A minibinder against the regulatory protein MarR

The surface we will follow belongs to the regulatory protein MarR from Cellulosilyticum. The binder covered a mostly helical patch of aliphatic and aromatic side chains, together with a glutamate-rich loop, a short stretch of strand and some scattered charges.

The target sequence: MAKQVAVDIQEIGPSKFIFAVLHVLANKIQGVADRGPGDISLKQWLLVIMILQFEEEPPTLTQVSEALGSSRQNVKQLALKLLDKGLIKMEKDSNDARILRLRVCPKCYEYFRGKLVYQEHFLELLYKDIPEEEIKVTARCLQRLLENIIKMEELVNGGYEI

The starting minibinder: SSESASRVLSRYISSFGSGGPFQRLAVIYLKYKRGEAKSEEEKEEVREEAREILEEFPNKANREEFLELLQ

Every structure and outcome here was computed, so each verdict reflects a predicted interface and not a measured affinity. Each trial changed the best design so far, the incumbent, and was compared with it. Substitutions were always in the binder and were carried forward only where I say so.

Trial 1 put alanine in place of Arg11, leucine in place of Tyr12 and tyrosine in place of Pro58. On the binder's first helix, Arg11 had formed a salt bridge to target Glu55 and a hydrogen bond to the backbone of target Gln53, while Tyr12 lay against target Leu46, Ile49 and Met50. Pro58, in a loop, also touched Gln53. The variant was predicted to bind far more weakly. No reliable pose emerged, so the loss could not be traced to one substitution.

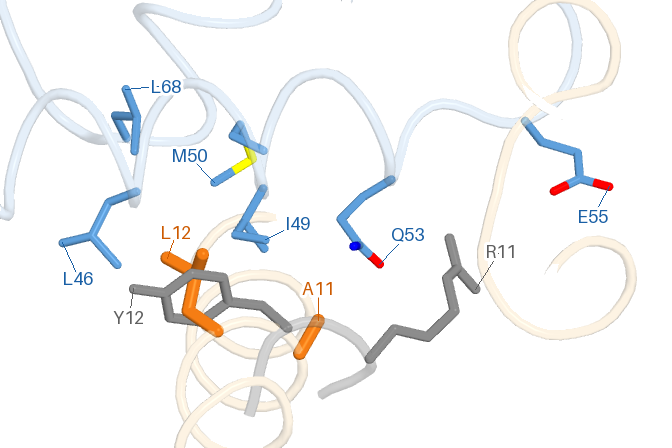
Leucine in place of Tyr12 and alanine in place of Arg11, with old side chains gray, new ones orange, and target residues including Ile49, Gln53 and Glu55 blue. Throughout, dashed lines are the polar contacts of just the one model drawn; a bond that most other predictions lack is treated as absent in the text.

Trial 2 paired alanine in place of Arg11 with histidine in place of Phe22, a second-helix residue nestled among target Ile49, Leu52, Tyr109 and Phe112. The pair was predicted to be neutral. The binder sat differently, however, with Ala11 on target Ile49 and His22 on target Leu116, so this said little about what the original arrangement tolerated.

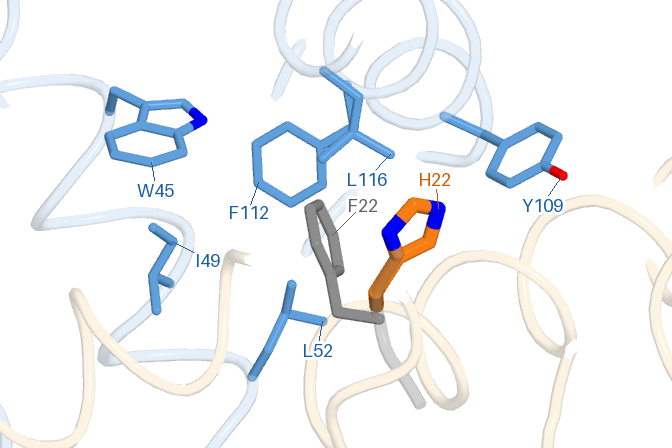
Histidine in place of Phe22, with target Ile49, Tyr109, Phe112 and Leu116.

In trial 3 came leucine in place of Tyr12, methionine in place of Phe22 and tyrosine in place of Glu65, a fourth-helix residue that had bridged to target Arg103. Together they were predicted to be deleterious. Leu12 fell short of target Leu46, Met22 missed target Ile49 and Tyr109, and the salt bridge disappeared. Thinner packing and the lost charge may both have mattered.

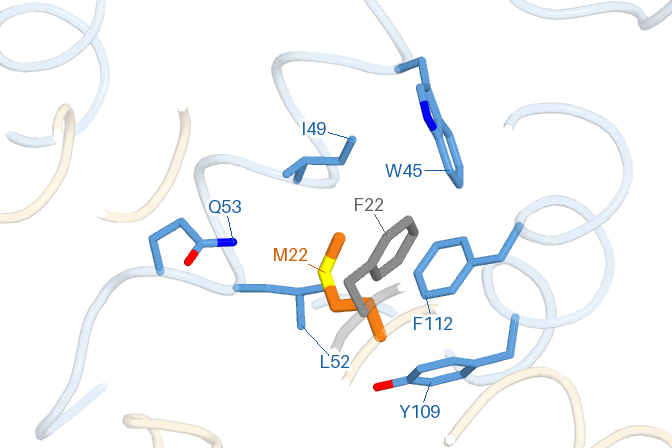
Methionine in place of Phe22, with target Ile49, Leu52, Tyr109 and Phe112.

Trial 4 tested phenylalanine in place of Tyr12, over target Leu46, Ile49 and Met50. Predicted binding was essentially unchanged. The ring kept those neighbours, suggesting that the hydroxyl added little on this nonpolar patch.

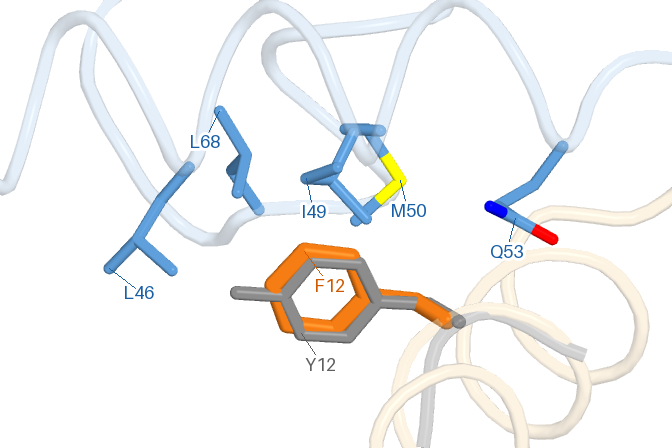
Phenylalanine in place of Tyr12, with target Leu46, Ile49 and Met50.

Trial 5 changed the partners of target Glu55 and Arg103, with methionine in place of Arg11 and lysine in place of Glu65. This design was predicted to bind more weakly. Met11 merely rested on target Gln53, although binder Arg7 took over the bridge to Glu55. Lys65 hardly reached Arg103, plausibly because like charges repel.

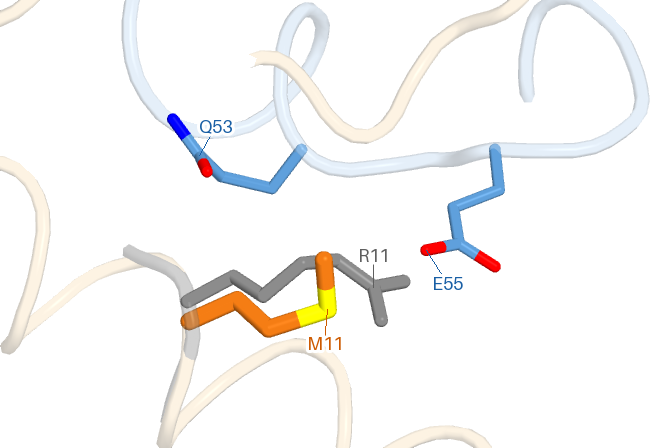
Methionine in place of Arg11, with target Gln53 and Glu55.

Trial 6 put isoleucine in place of Leu30, which had leaned on target Arg113 from the second helix. The substitution was predicted to be neutral. Isoleucine made the same contact, as one might expect of a similarly sized hydrocarbon.

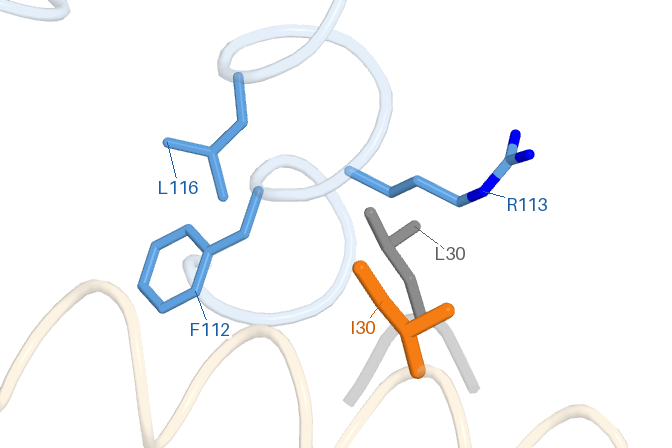
Isoleucine in place of Leu30, with target Phe112, Arg113 and Leu116.

With tyrosine in place of Phe57, trial 7 altered a loop residue lying on target Leu52. The variant was predicted to bind about as tightly as the incumbent. The ring stayed on Leu52, and its hydroxyl apparently found no partner on the target.

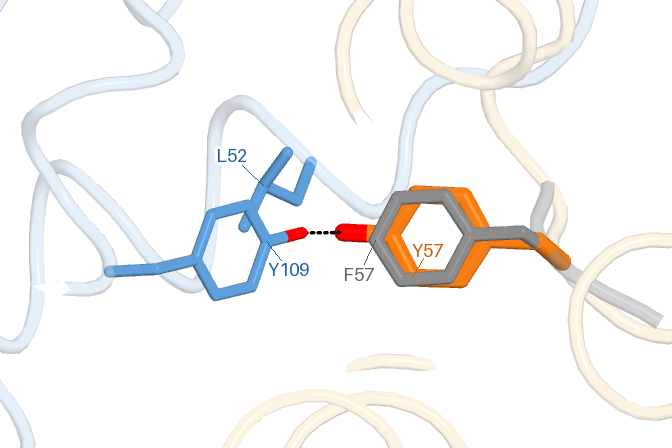
Tyrosine in place of Phe57, with target Leu52 and Tyr109.

Trial 8 combined leucine in place of Arg11, the partner of target Glu55, with alanine in place of Phe22, the ring beside target Tyr109 and Phe112. The combination was predicted to be strongly deleterious. It gave no dependable pose, so I can only infer that giving up both the charge and the ring was costly here.

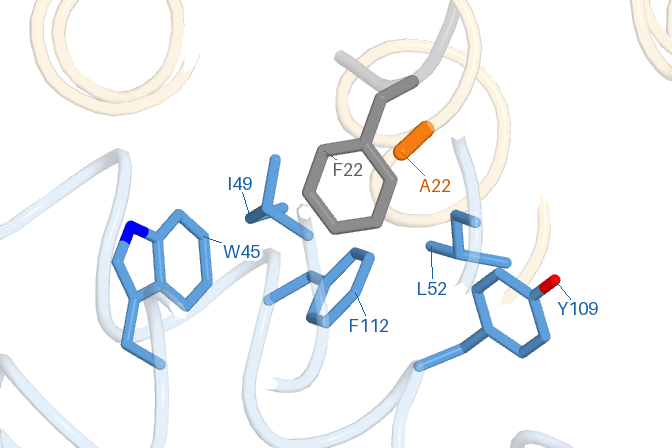
Alanine in place of Phe22, with target Ile49, Leu52, Tyr109 and Phe112.

Trial 9 put alanine in place of both Leu30 and Pro58, which had touched target Arg113 and Gln53 respectively. The predicted effect was neutral. Both contacts largely faded, while binder Leu25 reached target Tyr109 and binder Asn59 met target Glu55. Either the old contacts were worth little or the new ones compensated.

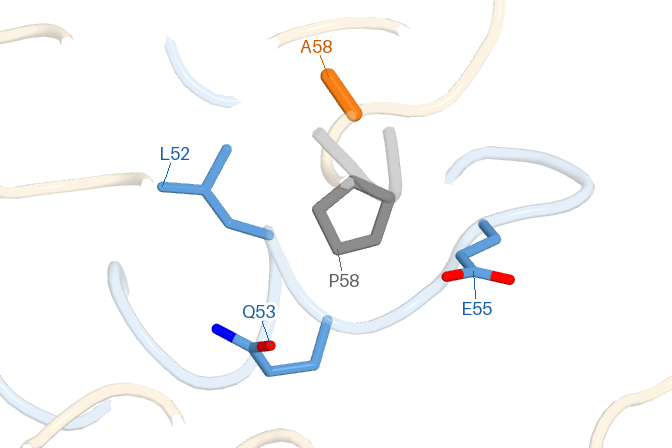
Alanine in place of Pro58, with target Leu52, Gln53 and Glu55.

Trial 10 introduced glutamate in place of Arg11, alanine in place of Ser15 and aspartate in place of Asn59. On the target, Arg11 had paired with Glu55, Ser15 had grazed Ile49 and Gln53, and Asn59 had touched Leu52. Far weaker binding was predicted. There was no trustworthy pose to inspect, but the target's acidic loop may have repelled the added negative charge.

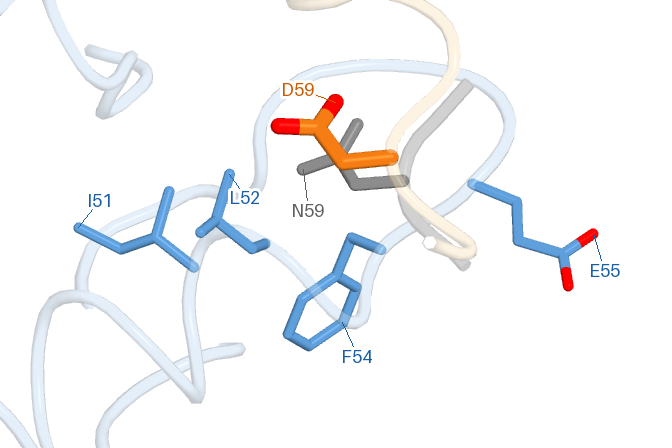
Aspartate in place of Asn59, with target Leu52, Phe54 and Glu55.

Trial 11 put aspartate in place of both Leu30, the neighbour of target Arg113, and Glu65, the partner of target Arg103. The design was predicted to bind more tightly and became the incumbent. Asp30 added a salt bridge to Arg113, while Asp65 kept the bridge to Arg103 and the packing against target Pro106. The new charge pair was a likely explanation, though neither substitution was tested alone.

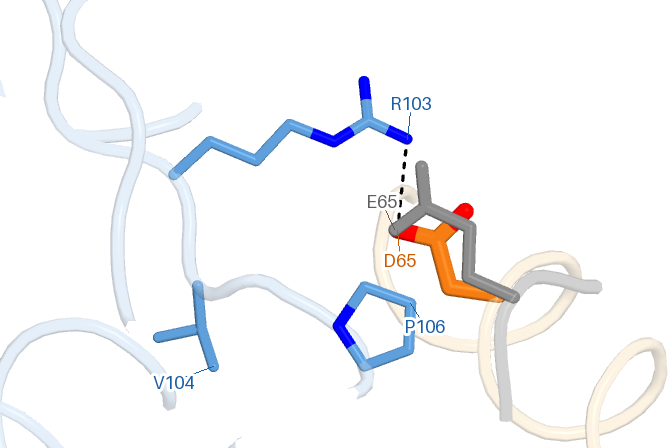
Aspartate in place of Glu65, with target Arg103, Val104 and Pro106.

Trial 12 tried aspartate in place of Asn62 and glutamate in place of Asp65. On the fourth helix, Asn62 had touched target Leu52 and hydrogen-bonded to target Tyr109, while Asp65 held target Arg103 and Pro106. This pairing was predicted to be deleterious. Both new acids bridged to Arg103, and Glu65 also reached target Lys89, but their predecessors' packing was gone. Extra salt bridges apparently did not make up for it.

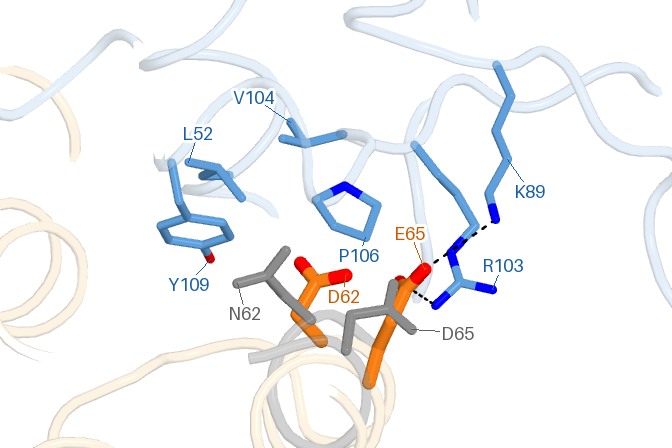
Glutamate in place of Asp65 and aspartate in place of Asn62, with target Leu52, Lys89, Arg103 and Pro106.

Trial 13 set tyrosine in place of Ala26, a second-helix residue that had only brushed target Arg113 and Leu116. The result was predicted to bind more weakly. Tyrosine lay against both and target Phe112, and hydrogen-bonded to Arg113, yet binder Asp30 lost its packing against Arg113 and binder Asn62 left target Leu52. The bulky ring may have disturbed the surrounding fit.

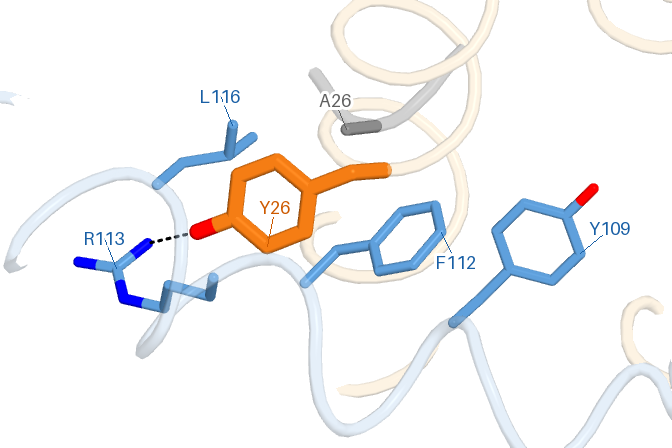
Tyrosine in place of Ala26, with target Phe112, Arg113 and Leu116.

Trial 14 made a single substitution, aspartate in place of Asn62, beside target Leu52 and Tyr109. It was predicted to be beneficial and was carried forward. Asp62 gave up Tyr109 but bridged to target Arg103 while staying on Leu52, probably a useful blend of charge and packing. This pointed to Glu65 as the liability in trial 12, at least alongside Asp62.

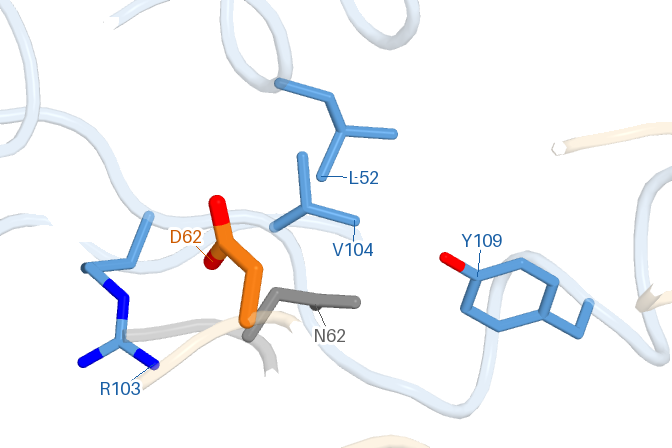
Aspartate in place of Asn62, with target Leu52, Arg103 and Tyr109.

Trial 15 brought phenylalanine in place of Tyr12, proline in place of Ser18 and asparagine in place of Gln23. In this incumbent, Tyr12 touched target Ile49 and Met50, the loop residue Ser18 had no lasting target contact, and Gln23 lay on target Leu116. Tighter binding was predicted, and all three were kept. Phe12 also reached target Leu46, Pro18 settled against target Glu120 and Leu123, Asn23 stayed on Leu116, and binder Ser15 hydrogen-bonded to target Gln53. Proline may have widened the interface and stiffened its loop, but its share was not isolated.

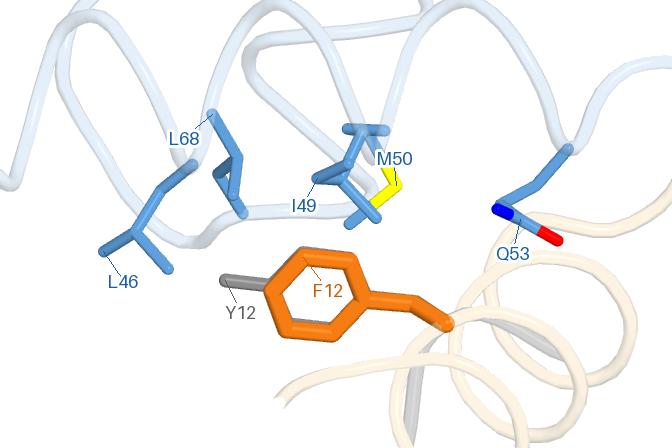
Phenylalanine in place of Tyr12, with target Leu46, Ile49, Met50 and Gln53.

Trial 16 used phenylalanine in place of Ile13, tyrosine in place of Phe16 and leucine in place of Asn23. On the target, Ile13 had skimmed Leu146, Phe16 had covered Trp45 and Leu46, and Asn23 had met Leu116. The set was predicted to be deleterious. Phe13 now rested on Leu146, Tyr16 kept its neighbours and Leu23 added Trp45, so the contacts did not explain the decline.

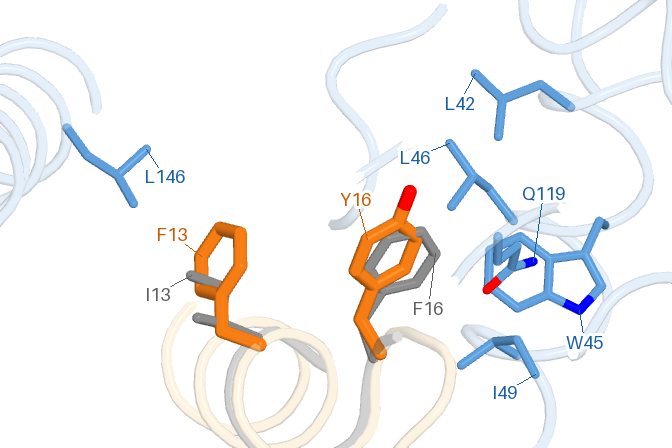
Tyrosine in place of Phe16 and phenylalanine in place of Ile13, with target Trp45, Leu46 and Leu146.

Trial 17 put threonine in place of Ser1, methionine in place of Val8 and leucine in place of Arg11. Ser1 had no stable target partner, Val8 touched target Phe54, and Arg11 held target Gln53 and Glu55. The variant was predicted to bind more weakly. Thr1 stayed unengaged and Met8 added Gln53, but Leu11 could form neither the salt bridge nor the hydrogen bond, and binder Glu3 lost contacts with the same target loop. A looser hold there was the likely cause.

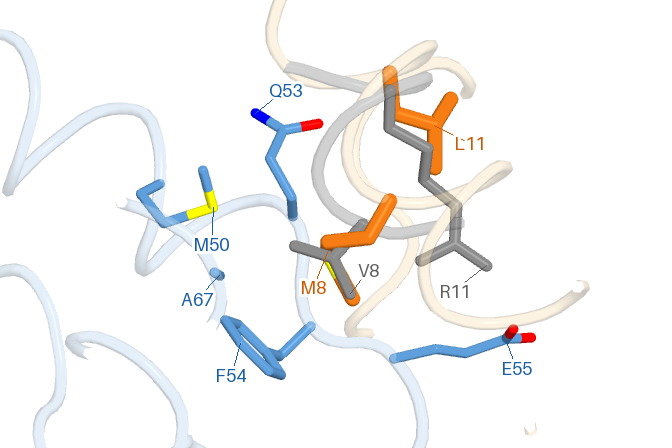
Methionine in place of Val8 and leucine in place of Arg11, with target Gln53, Phe54 and Glu55.

Trial 18 put aspartate in place of both Ser15 and Phe22, and tyrosine in place of Phe57. Ser15 had hydrogen-bonded to target Gln53, Phe22 had sat among target Ile49, Leu52, Cys108, Tyr109 and Phe112, and Phe57 had touched Leu52. Predicted binding fell sharply. Asp15 lost the hydrogen bond, Tyr57 left Leu52, and Asp22 bonded to Gln53 but kept only Leu52 and Phe112 of its old neighbours. A charge in so nonpolar a pocket was probably expensive.

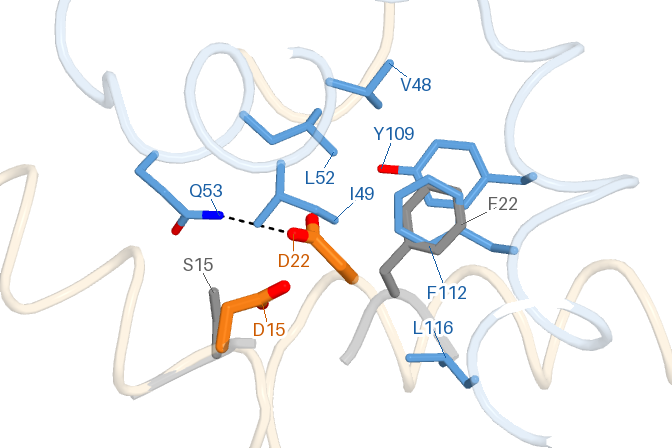
Aspartate in place of Phe22 and Ser15, with target Ile49, Leu52, Gln53 and Phe112.

Trial 19 placed asparagine in place of Phe22, in that same pocket, and glutamate in place of Asn23, on target Leu116. These were predicted to be strongly deleterious. Glu23 stayed on Leu116, but Asn22 retained only target Phe112, suggesting that a small amide could not stand in for the ring.

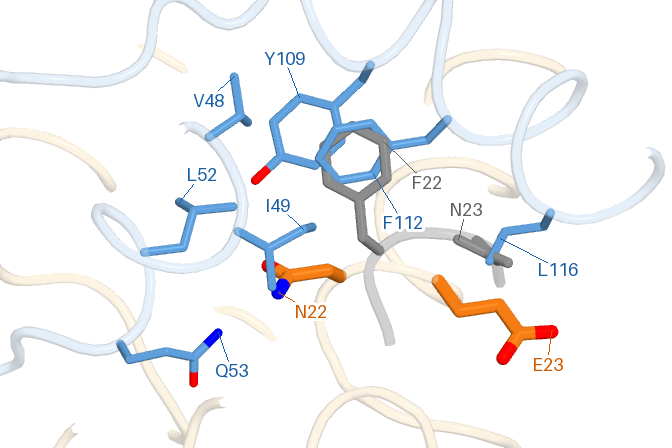
Asparagine in place of Phe22 and glutamate in place of Asn23, with target Ile49, Tyr109, Phe112 and Leu116.

The best design overall was that of trial 15, which carried Phe12, Pro18, Asn23, Asp30, Asp62 and Asp65. It was predicted to bind far more tightly than the start, through a confidently modelled interface.

Its sequence: SSESASRVLSRFISSFGPGGPFNRLAVIYDKYKRGEAKSEEEKEEVREEAREILEEFPNKADREDFLELLQ

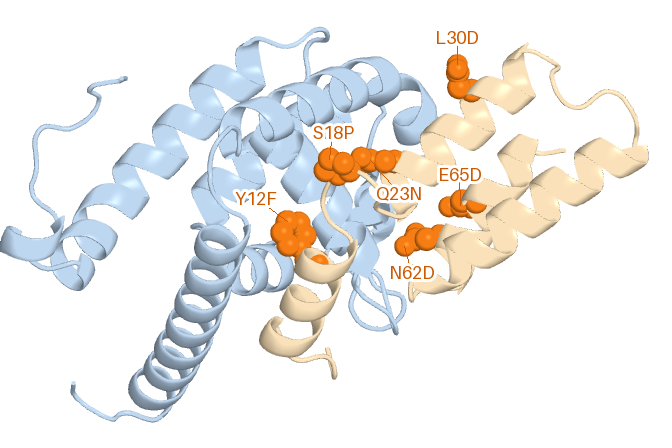
The final complex, with the target pale blue, the binder pale orange and side chains that differ from the start as orange spheres.

So what did this target want? The predictions favored aromatic rings on its nonpolar surface: phenylalanine at binder position 22, among target Ile49, Leu52, Tyr109 and Phe112, and phenylalanine or tyrosine at position 12. Around these they favored complementary charges, with binder Arg11 facing target Glu55, Asp30 facing target Arg113, and Asp62 and Asp65 facing target Arg103. Of the retained substitutions, only Asp62 showed a predicted gain alone; Pro18 and Asn23 came within a favorable group.

The predictions argued against a bulky ring at binder position 26, glutamate at 65 alongside Asp62, and losing Arg11 or Phe22. Those last two were only changed in combinations, and the sole variant that lost them without a predicted penalty adopted a different pose. In the pose that was kept, the favored choice was to preserve the central rings and match the charges around them without sacrificing packing.